The target was an RNA ligase domain-containing protein from Bacteria.

Target sequence: MSNPTKDKVELESGNLTDFPKIYCPFIRQTFKVNRDDWKKFGSRLQLRSPEAYLVVDRVNPGYEWVFEDPETFAVEKLDGSNVKVLTEGGRLIKLQNRKNVIDPLQIIKGKTFLIEGVLMSASKGLIKPDGEQAGELIGPKLQGNPYKLDIHEWYPFDTAIDRLRYRSFEEHERTFDNWSDWFKDWLFSRYYTKRASKLGLTDKVMAEGVVFYNLKRKAEGKTWRAKLRRDMFDWYISDKIEIYNYDKKGRDEIEEQEKFD

Starting minibinder sequence: MKISEEKIEELVELFIKLFRKADENGDNSEDSREIVEKIVKLLFQIRVKGDEDDDLDELLELLEEFAKLVGEDSEEVRDLFEKIRREAR

Predicted complex (target, then binder):
């Protein structure tokens, strides 16, 4: 028998291509919250201080295309962990979670979920034989398992673009109020809805948010992605934590200048 | 020898069960590492590269070996392998 260590498969090290940070189409501003409420509920609602960083009804400069361009479309933002996969000639070469290159074949206590999700996606034909793919790892160990999975799955962003679009986005006026109402009560996970349907279930779960895409802008080398999450809205926390002086119109810089006089 | 996409998914689910069991056992042996690397390579060859070789037989042999190594060589596992071999004929 050969010595297993002499035949060990070696994965490449080093970072895969980083993607630019994805920003919100609305301006966000900081609002103080009740400290006692924050002590009770802040950790569960992911507030690290007695402040909330919330959207206001102002377009983030450079993101007008989200509101104005008819070719913009909305895709479910899956709630998990960002993972990049590199293949060459059908072989798995490298896996990376953000800045960390991970050896997916290492058996480490409680750390099997990366290769688990990648293999599930490979079995479903979702992995290309050549090149780098970015996607979202979802499942039991991630973000409280919102999709009620038994096994992890790595979901390529290109697959999400193809399968998880919100068609209703294209049919309605693109305003702060319409999207606030949509996100509050109607932003159901398309991923989970499809899974539940296959299992004969009719229950629903809320999506984390939406990623807006514009492929024409991508082809032109321009900013082509934006994100909006449910937790960026005041109503996400306001039934548990009092928010002081929230106004969707937001604060003006002119008002700040007058304070210094 | 050919196998349905559904049966490939079943084999992946079995591998995951075995891999989780190895993790529970704290098994970082060279034998376990080598088997895992071979299984992952074969699964990628079958499903990502798309080879139609005799990889299924080798994959099943490696999965049987891995099951024994992690202590999951059960009647359920053996029944699954027999079912898959029958279907692949």
């Amino acid at each position: 028998m050969s010595n297993p260590t002499k035949d060990k498969v070696e994965l490449e090290s080093g970072n895969l291509t980083d993607f630019p940070k994805i920003y919100c189409p609305f301006i966000r501003q900081t609002f103080k919250v009740n400290r006692d409420d924050w002590k009770k509920f802040g950790s569960r609602l992911q507030l690290r201080s007695p402040e909330a960083y919330l959207v206001v009804d102002r377009v983030n400069p450079g993101y007008e295309w989200v509101f104005e361009d008819p070719e913009t479309f909305a895709v479910e933002k899956l709630d998990g962990s960002n993972v990049k996969v590199l293949t060459e000639g059908g072989r798995l070469i490298k896996l990376q979670n953000r800045k960390n290159v991970i050896d997916p074949l290492q058996i480490i206590k409680g750390k099997t979920f990366l290769i688990e999700g990648v293999l599930m996606s490979a079995s479903k034909g979702l992995i290309k034989p050549d090149g780098e793919q970015a996607g979202e790892l979802i499942g039991p160990k991630l973000q409280g398992n919102p999709y009620k999975l038994d096994i992890h799955e790595w979901y390529p962003f290109d697959t999400a673009i193809d399968r998880l679009r919100y068609r209703s986005f294209e049919e309605h006026e693109r305003t702060f109020d319409n999207w606030s109402d949509w996100f509050k009560d109607w932003l159901f996970s398309r991923y989970y809805t499809k899974r539940a349907s296959k299992l004969g279930l009719t229950d629903k779960v809320m999506a984390e948010g939406v990623v807006f895409y514009n492929l024409k802008r991508k082809a032109e080398g321009k900013t082509w992605r934006a994100k909006l999450r449910r937790d960026m809205f005041d109503w996400y926390i306001s039934d548990k934590i009092e928010i002081y002086n929230y106004d969707k119109k937001g604060r003006d810089e002119i008002e700040e200048q007058e304070k210094f006089d | 020898m050919k196998i349905s996409e559904e049966k490939i998914e079943e084999l992946v689910e079995l591998f995951i069960k075995l891999f989780r069991k190895a993790d529970e056992n704290g098994d970082n042996s060279e034998d376990s590492r080598e088997i895992v690397e071979k299984i992952v390579k074969l699964l990628f060859q079958i499903r990502v590269k798309g080879d139609e070789d005799d990889d299924l037989d080798e994959l099943l042999e490696l999965l049987e070996e891995f099951a024994k190594l992690v202590g999951e060589d059960s009647e359920e596992v053996r029944d699954l392998f027999e079912k898959i071999r029958r279907e692949a004929r």

All structures and changes in binding described here were predicted by computation, and none was measured.

## Round 1: I8M

Binder Ile8, in helix 1, rested against target Ser123. For I8M, predicted binding held steady, and the starting design remained the parent sequence. Met8 kept that contact, and binder Glu13 gained one with target Met120. The longer side chain itself found no new partner.

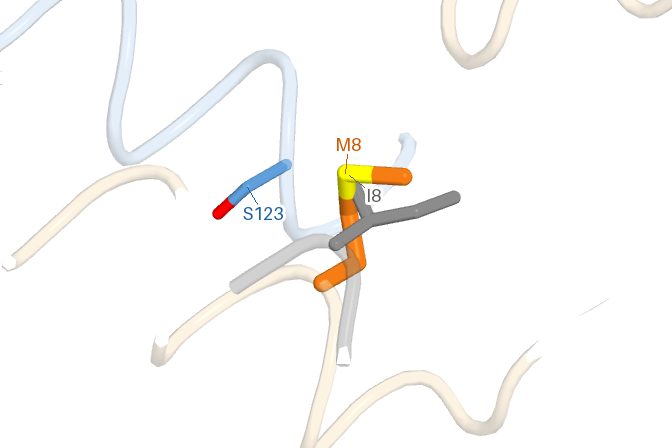
I8M beside target Ser123, with the old side chain in gray, the new one in orange and the target in blue. Only one of the repeated predictions is pictured each time, with dashes for its possible hydrogen bonds; the text follows the consensus of the predictions, so the two can differ.

## Round 2: R47G, L69A, R89Q

Binder Arg47, in helix 2, contacted target Ala122 and Ser123 and hydrogen-bonded to the latter's backbone. Binder Leu69 (helix 3) and Arg89 (a loop) had no stable target contacts. The predicted effect on binding was favorable, and this variant became the parent sequence.

Gly47 only grazed the former partners, while Ala69 and Gln89 remained unengaged. Binder Phe44 gained target Thr87 and Arg91, binder Glu9 gained target Met120, and binder Asp23 lost target Thr112. Removing the bulky Arg47 may have let the helices settle closer, but no edit was tested separately.

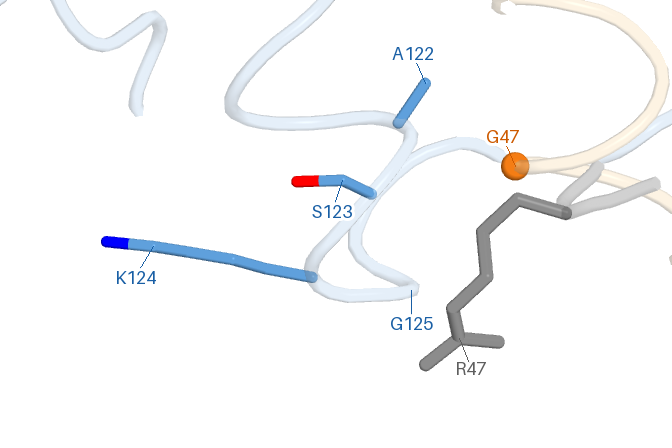
R47G with target Ala122, Ser123, Lys124 and Gly125.

## Round 3: I8N

Binder Ile8 still touched target Ser123. Given I8N, the binder was expected to bind about as before, and the edit was dropped. Asn8 preserved the contact, while binder Glu9 shifted from target Met120 to Lys124. Lying against a small polar serine apparently did not require a hydrophobic side chain.

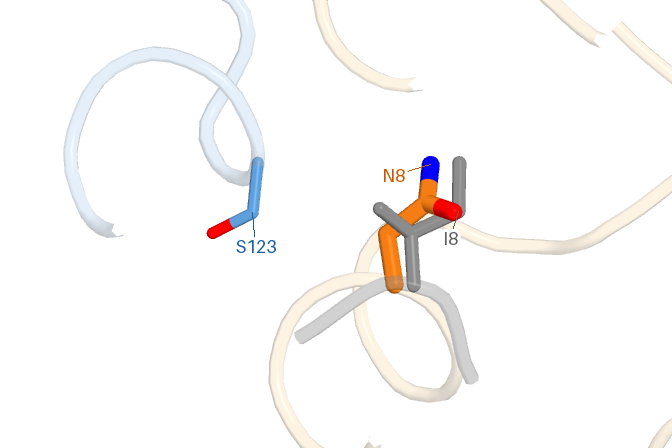
I8N with target Ser123.

## Round 4: I8V, R20Y, D23I

In binder helix 1, Ile8 contacted target Ser123 and Asp23 brushed target Lys109. Binder Arg20 formed a salt bridge with target Glu116 and a hydrogen bond to the backbone of target Asp150. The variant was predicted to bind far less tightly than the parent sequence and was discarded.

Tyr20 hydrogen-bonded to target Thr112 and Glu116, Val8 kept target Ser123, and Ile23 grazed target Thr112. Binder Leu43 lost target Leu119, while binder Glu13 gained target Met120. Neutral tyrosine cannot replace a charge pair, a plausible cause that was not isolated.

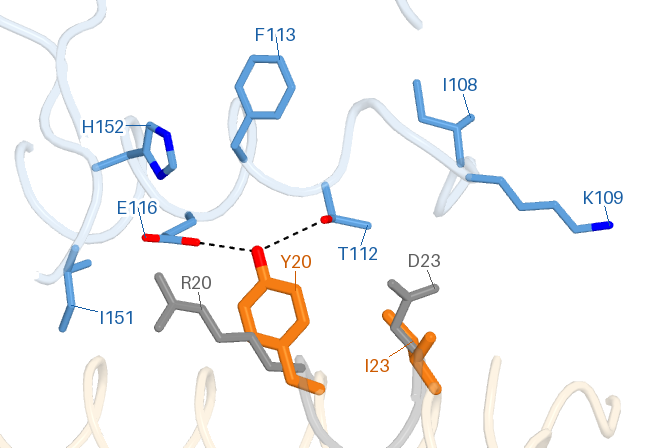
R20Y and D23I with target residues including Lys109, Thr112 and Glu116.

## Round 5: E13Y, I16R, N28D

In binder helix 1, Glu13 lay against target Ile151 and Ile16 against target Glu116, while binder loop residue Asn28 skimmed target Lys109. The edits made modelled binding weaker and were not kept.

Tyr13 added target Met120, Arg16 added target Ile151, and both hydrogen-bonded to target Asp150, Arg16 through that residue's backbone. Asp28 stayed marginal. Binder Arg20 lost its own bond to that backbone, and binder Val12 lost target Ser123, suggesting that the new contacts displaced useful ones.

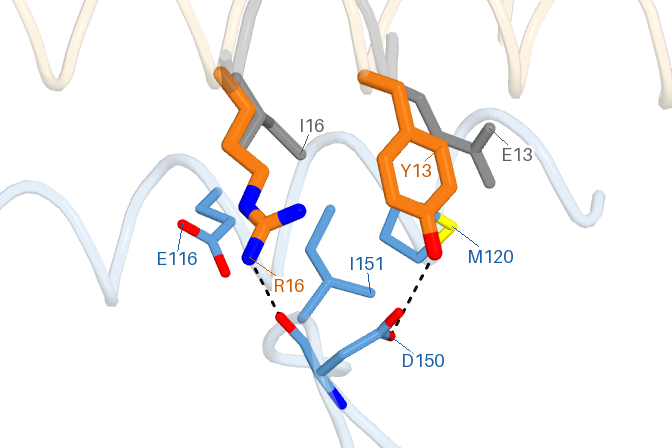
I16R and E13Y with target Glu116, Met120, Asp150 and Ile151.

## Round 6: I8S, V12L, D23L

Binder Val12, in helix 1, sat among target Leu119, Met120 and Ser123. Binder Ile8 shared that serine, and binder Asp23 grazed target Lys109. Predicted affinity fell sharply, so the parent sequence stood.

Ser8 retained target Ser123 but Leu12 lost it, and Leu23 had no stable partner. Binder Glu9 traded target Met120 for Lys124, and binder Ile16 gained target Ile151. Leucine may have been too large at position 12, although this steep decline and that of round 4 both involved a hydrophobic residue at 23.

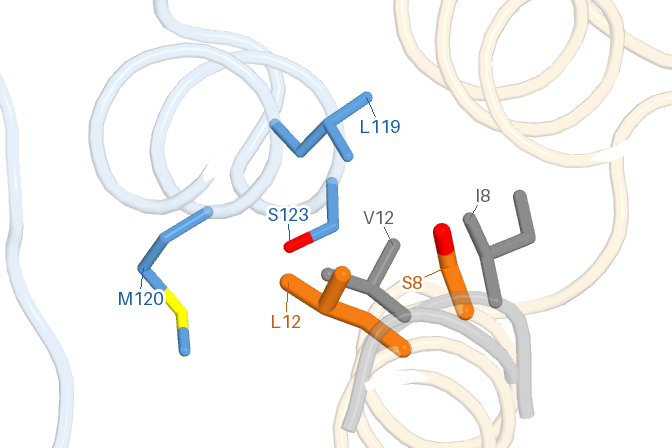
V12L and I8S with target Leu119, Met120 and Ser123.

## Round 7: Q45M

Binder Gln45, in helix 2, lightly touched target Gly90 and Arg91. For Q45M, computed binding was essentially steady, and the edit was dropped. Met45 brushed the same residues and target Gly89, probably burying too little surface to matter.

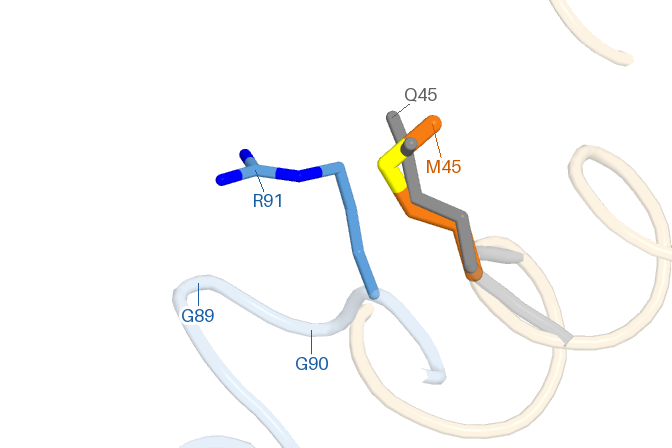
Q45M with target Gly89, Gly90 and Arg91.

## Round 8: F19W

Binder Phe19, in helix 1, contacted target Thr112. The computed effect of F19W on binding was favorable, and the edit joined the parent sequence. Trp19 spanned target Ile107, Thr112 and Ile115, and binder Ile16 gained target Ile151. The larger indole ring probably covered this mostly hydrophobic patch more completely.

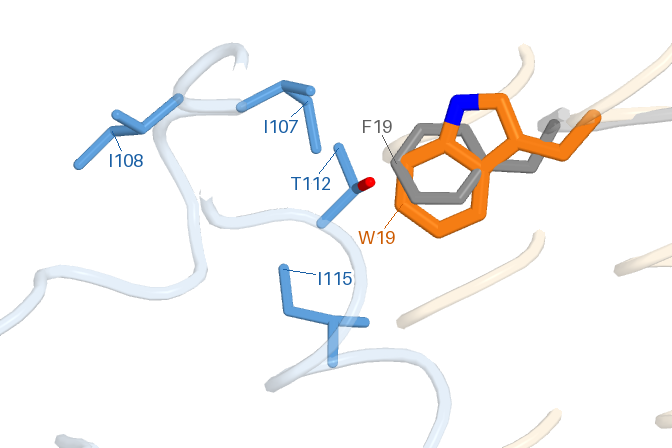
F19W with target Ile107, Ile108, Thr112 and Ile115.

## Round 9: E5Q, D23R, V40I

In binder helix 1, Glu5 skimmed target Ser123, Lys124 and Gly125, and Asp23 now had no stable contact. Binder Val40, in helix 2, met target Ile115 and Leu119. Given these edits, the binder was expected to bind much as before, and none was retained.

Gln5 contacted target Ser123 and Lys124 and hydrogen-bonded to the target backbone at Ala122 and Ser123. Arg23 reached target Thr112, and binder Ile40 and Glu37 gained target Ile108. Binder Trp19 lost target Ile107, possibly offsetting the gains.

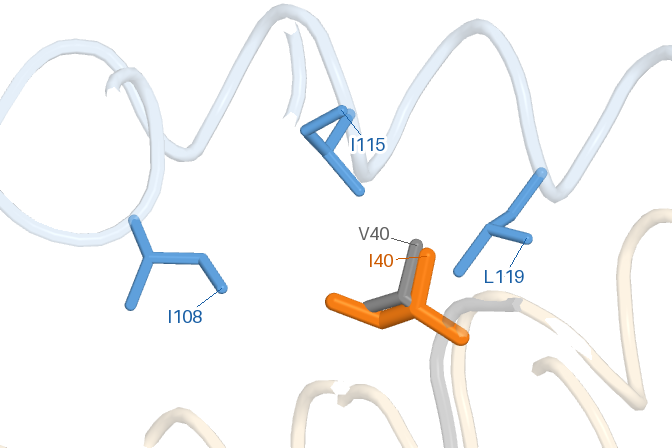
V40I with target Ile108, Ile115 and Leu119.

## Round 10: E5Q

Binder Glu5 made only glancing contact with target Ser123 through Gly125. Taken alone, the E5Q variant was predicted to bind about as tightly as the parent sequence, which was kept. Gln5 leaned on target Lys124 without the backbone hydrogen bonds of round 9, suggesting that those bonds were not robust.

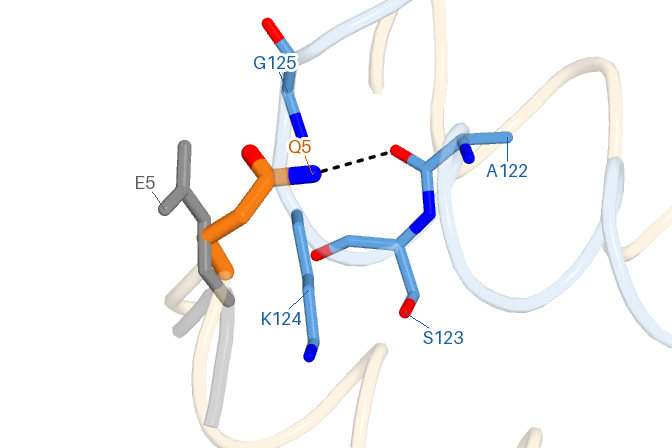
E5Q with target Ala122, Ser123, Lys124 and Gly125.

## Round 11: V48M

Binder Val48, in helix 2, nestled against target Gly90, Ile127 and Pro129. V48M made predicted binding weaker and was rejected. Met48 kept target Ile127 and Pro129 but lost Gly90, as did binder Phe44 and Lys49. The longer side chain may have propped the helix away from that target loop.

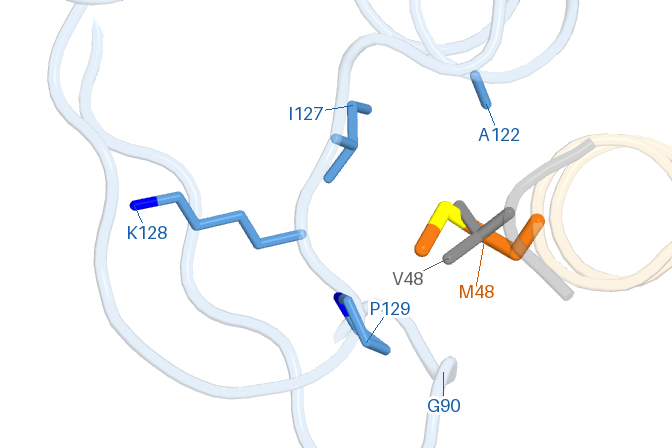
V48M with target residues including Gly90, Ile127 and Pro129.

## Round 12: I16M, R33K, F44M

Binder Ile16 contacted target Glu116 and Ile151. In binder helix 2, Arg33 touched target Ile107, and Phe44 occupied a site formed by target Thr87, Gly90, Arg91, Leu92, Val118, Leu119, Ala122 and Ile127. Predicted affinity went down, and the edits were discarded.

Met44 retained only target Leu92, Val118, Leu119 and Ile127, Lys33 disengaged, and Met16 exchanged target Ile151 for Thr112. Binder Arg20 lost its backbone hydrogen bond and binder Val40 lost target Leu119, though binder Glu5 gained target Lys124. Methionine plausibly filled the site less well than the ring, but any of the edits could have contributed.

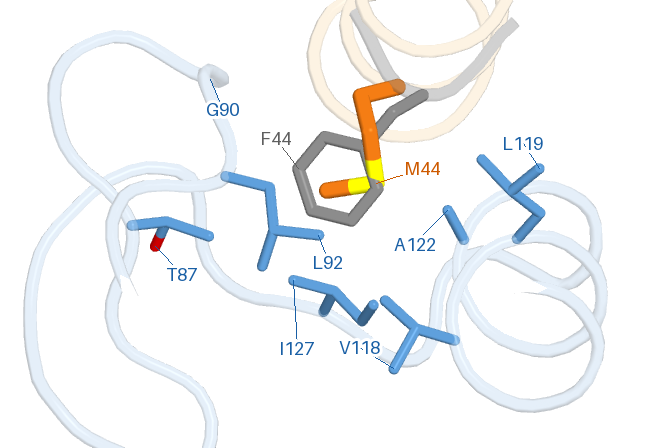
F44M with target residues including Leu92, Val118, Leu119 and Ile127.

## Round 13: V40I

Binder Val40 rested on target Ile115 and Leu119. For V40I, modelled binding stayed level, leaving the parent sequence unchanged. Ile40 had the same partners, so its extra carbon appeared to be tolerated without benefit.

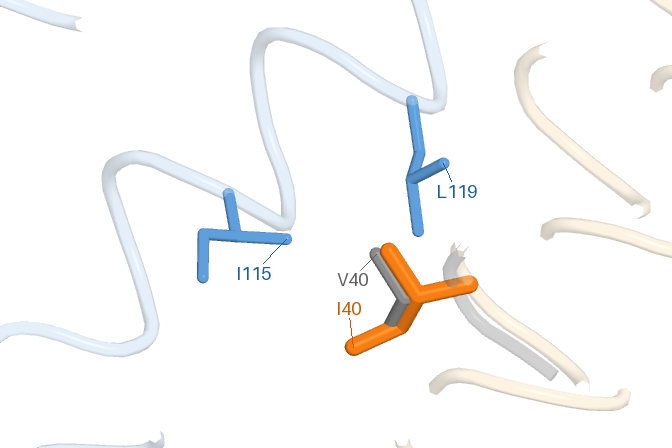
V40I with target Ile115 and Leu119.

## Round 14: E13T

Binder Glu13 touched target Ile151. The predicted effect of E13T on binding was negligible, and it was not adopted. Thr13 maintained the contact, which evidently did not depend on a negative charge.

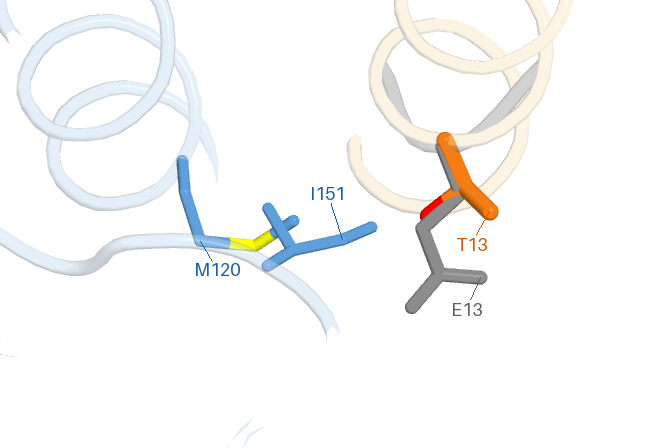
E13T with target Met120 and Ile151.

## Round 15: E5Q, K17Y, D23R

In binder helix 1, Glu5 grazed target Ser123 through Gly125, while binder Lys17 and Asp23 lacked stable partners. Given these edits, the binder was expected to bind about equally well, and the parent sequence stood.

Gln5 repeated its round 9 contacts, Tyr17 remained unengaged, and Arg23 touched target Thr112 and formed a salt bridge with target Glu116. The added contacts did not explain the flat outcome, though polar bonds often barely repay the cost of shedding water.

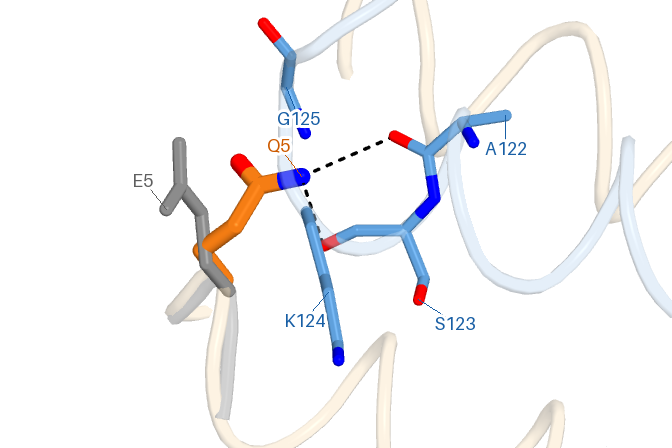
E5Q with target Ala122, Ser123, Lys124 and Gly125.

## Round 16: I8A, W19F, F44L

Binder Ile8 touched target Ser123, binder Trp19 covered target Ile107, Thr112 and Ile115, and binder Phe44 filled the broad site around target Leu92. Predicted affinity dropped steeply, and the variant was discarded.

Ala8 kept its contact, Phe19 lost target Ile115, and Leu44 held only target Leu92 and Leu119. Binder Lys49 gained target Gly89. Reversing F19W probably accounted for some of the decline, and underfilling the site at position 44 may have added to it.

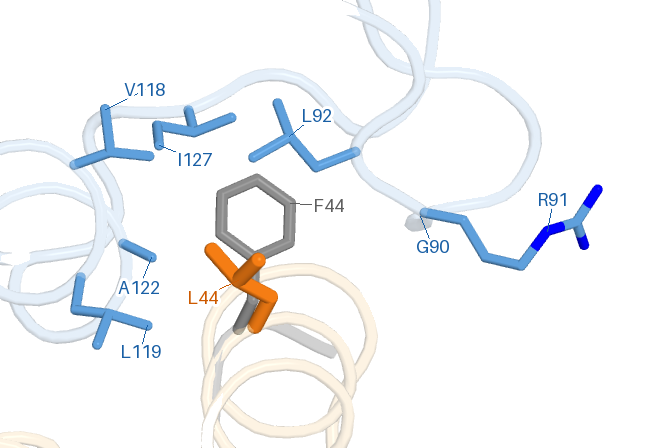
F44L with target residues including Leu92, Val118, Leu119, Ala122 and Ile127.

## Resulting design

The best design carried R47G, L69A and R89Q from round 2 and F19W from round 8. It was predicted to bind far better than the starting design, with a confidently modelled interface.

Final sequence: MKISEEKIEELVELFIKLWRKADENGDNSEDSREIVEKIVKLLFQIGVKGDEDDDLDELLELLEEFAKAVGEDSEEVRDLFEKIRREAQ

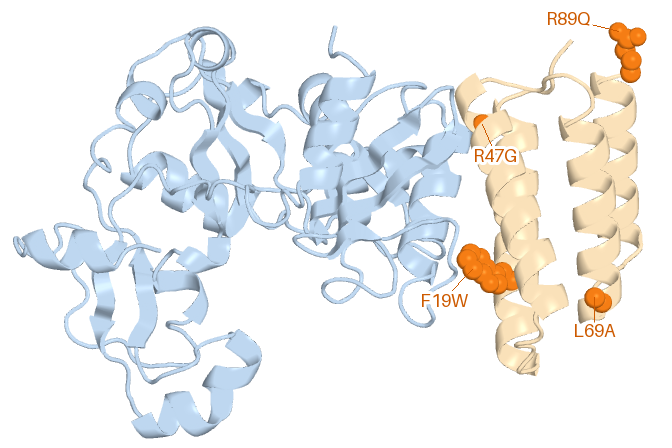
The final complex, with the target in pale blue, the binder in pale orange and side chains that differ from the start as orange spheres.

The predictions favored a binder whose first two helices covered the target helix running from Thr112 to Lys124, with an aromatic residue on each. Binder Trp19, over target Ile107, Thr112 and Ile115, was the only gain traced to a single edit. Binder Phe44 made the broadest contacts, and both variants that replaced it fared worse, albeit with other edits present. Binder Val12, Phe15, Val40 and Leu43 enclosed target Leu119, with isoleucine also acceptable at 40, while binder Ile16 spanned target Glu116 and Ile151.

The predictions also favored compact valine over methionine at binder position 48. On the weaker evidence of combined edits, they favored glycine at 47 and arginine at 20, paired with target Glu116 and the Asp150 backbone. Similar evidence argued against enlarging binder Val12, replacing Ile16 with a longer side chain or making position 23 hydrophobic. Single edits at binder positions 5, 8, 13 and 45 made little predicted difference.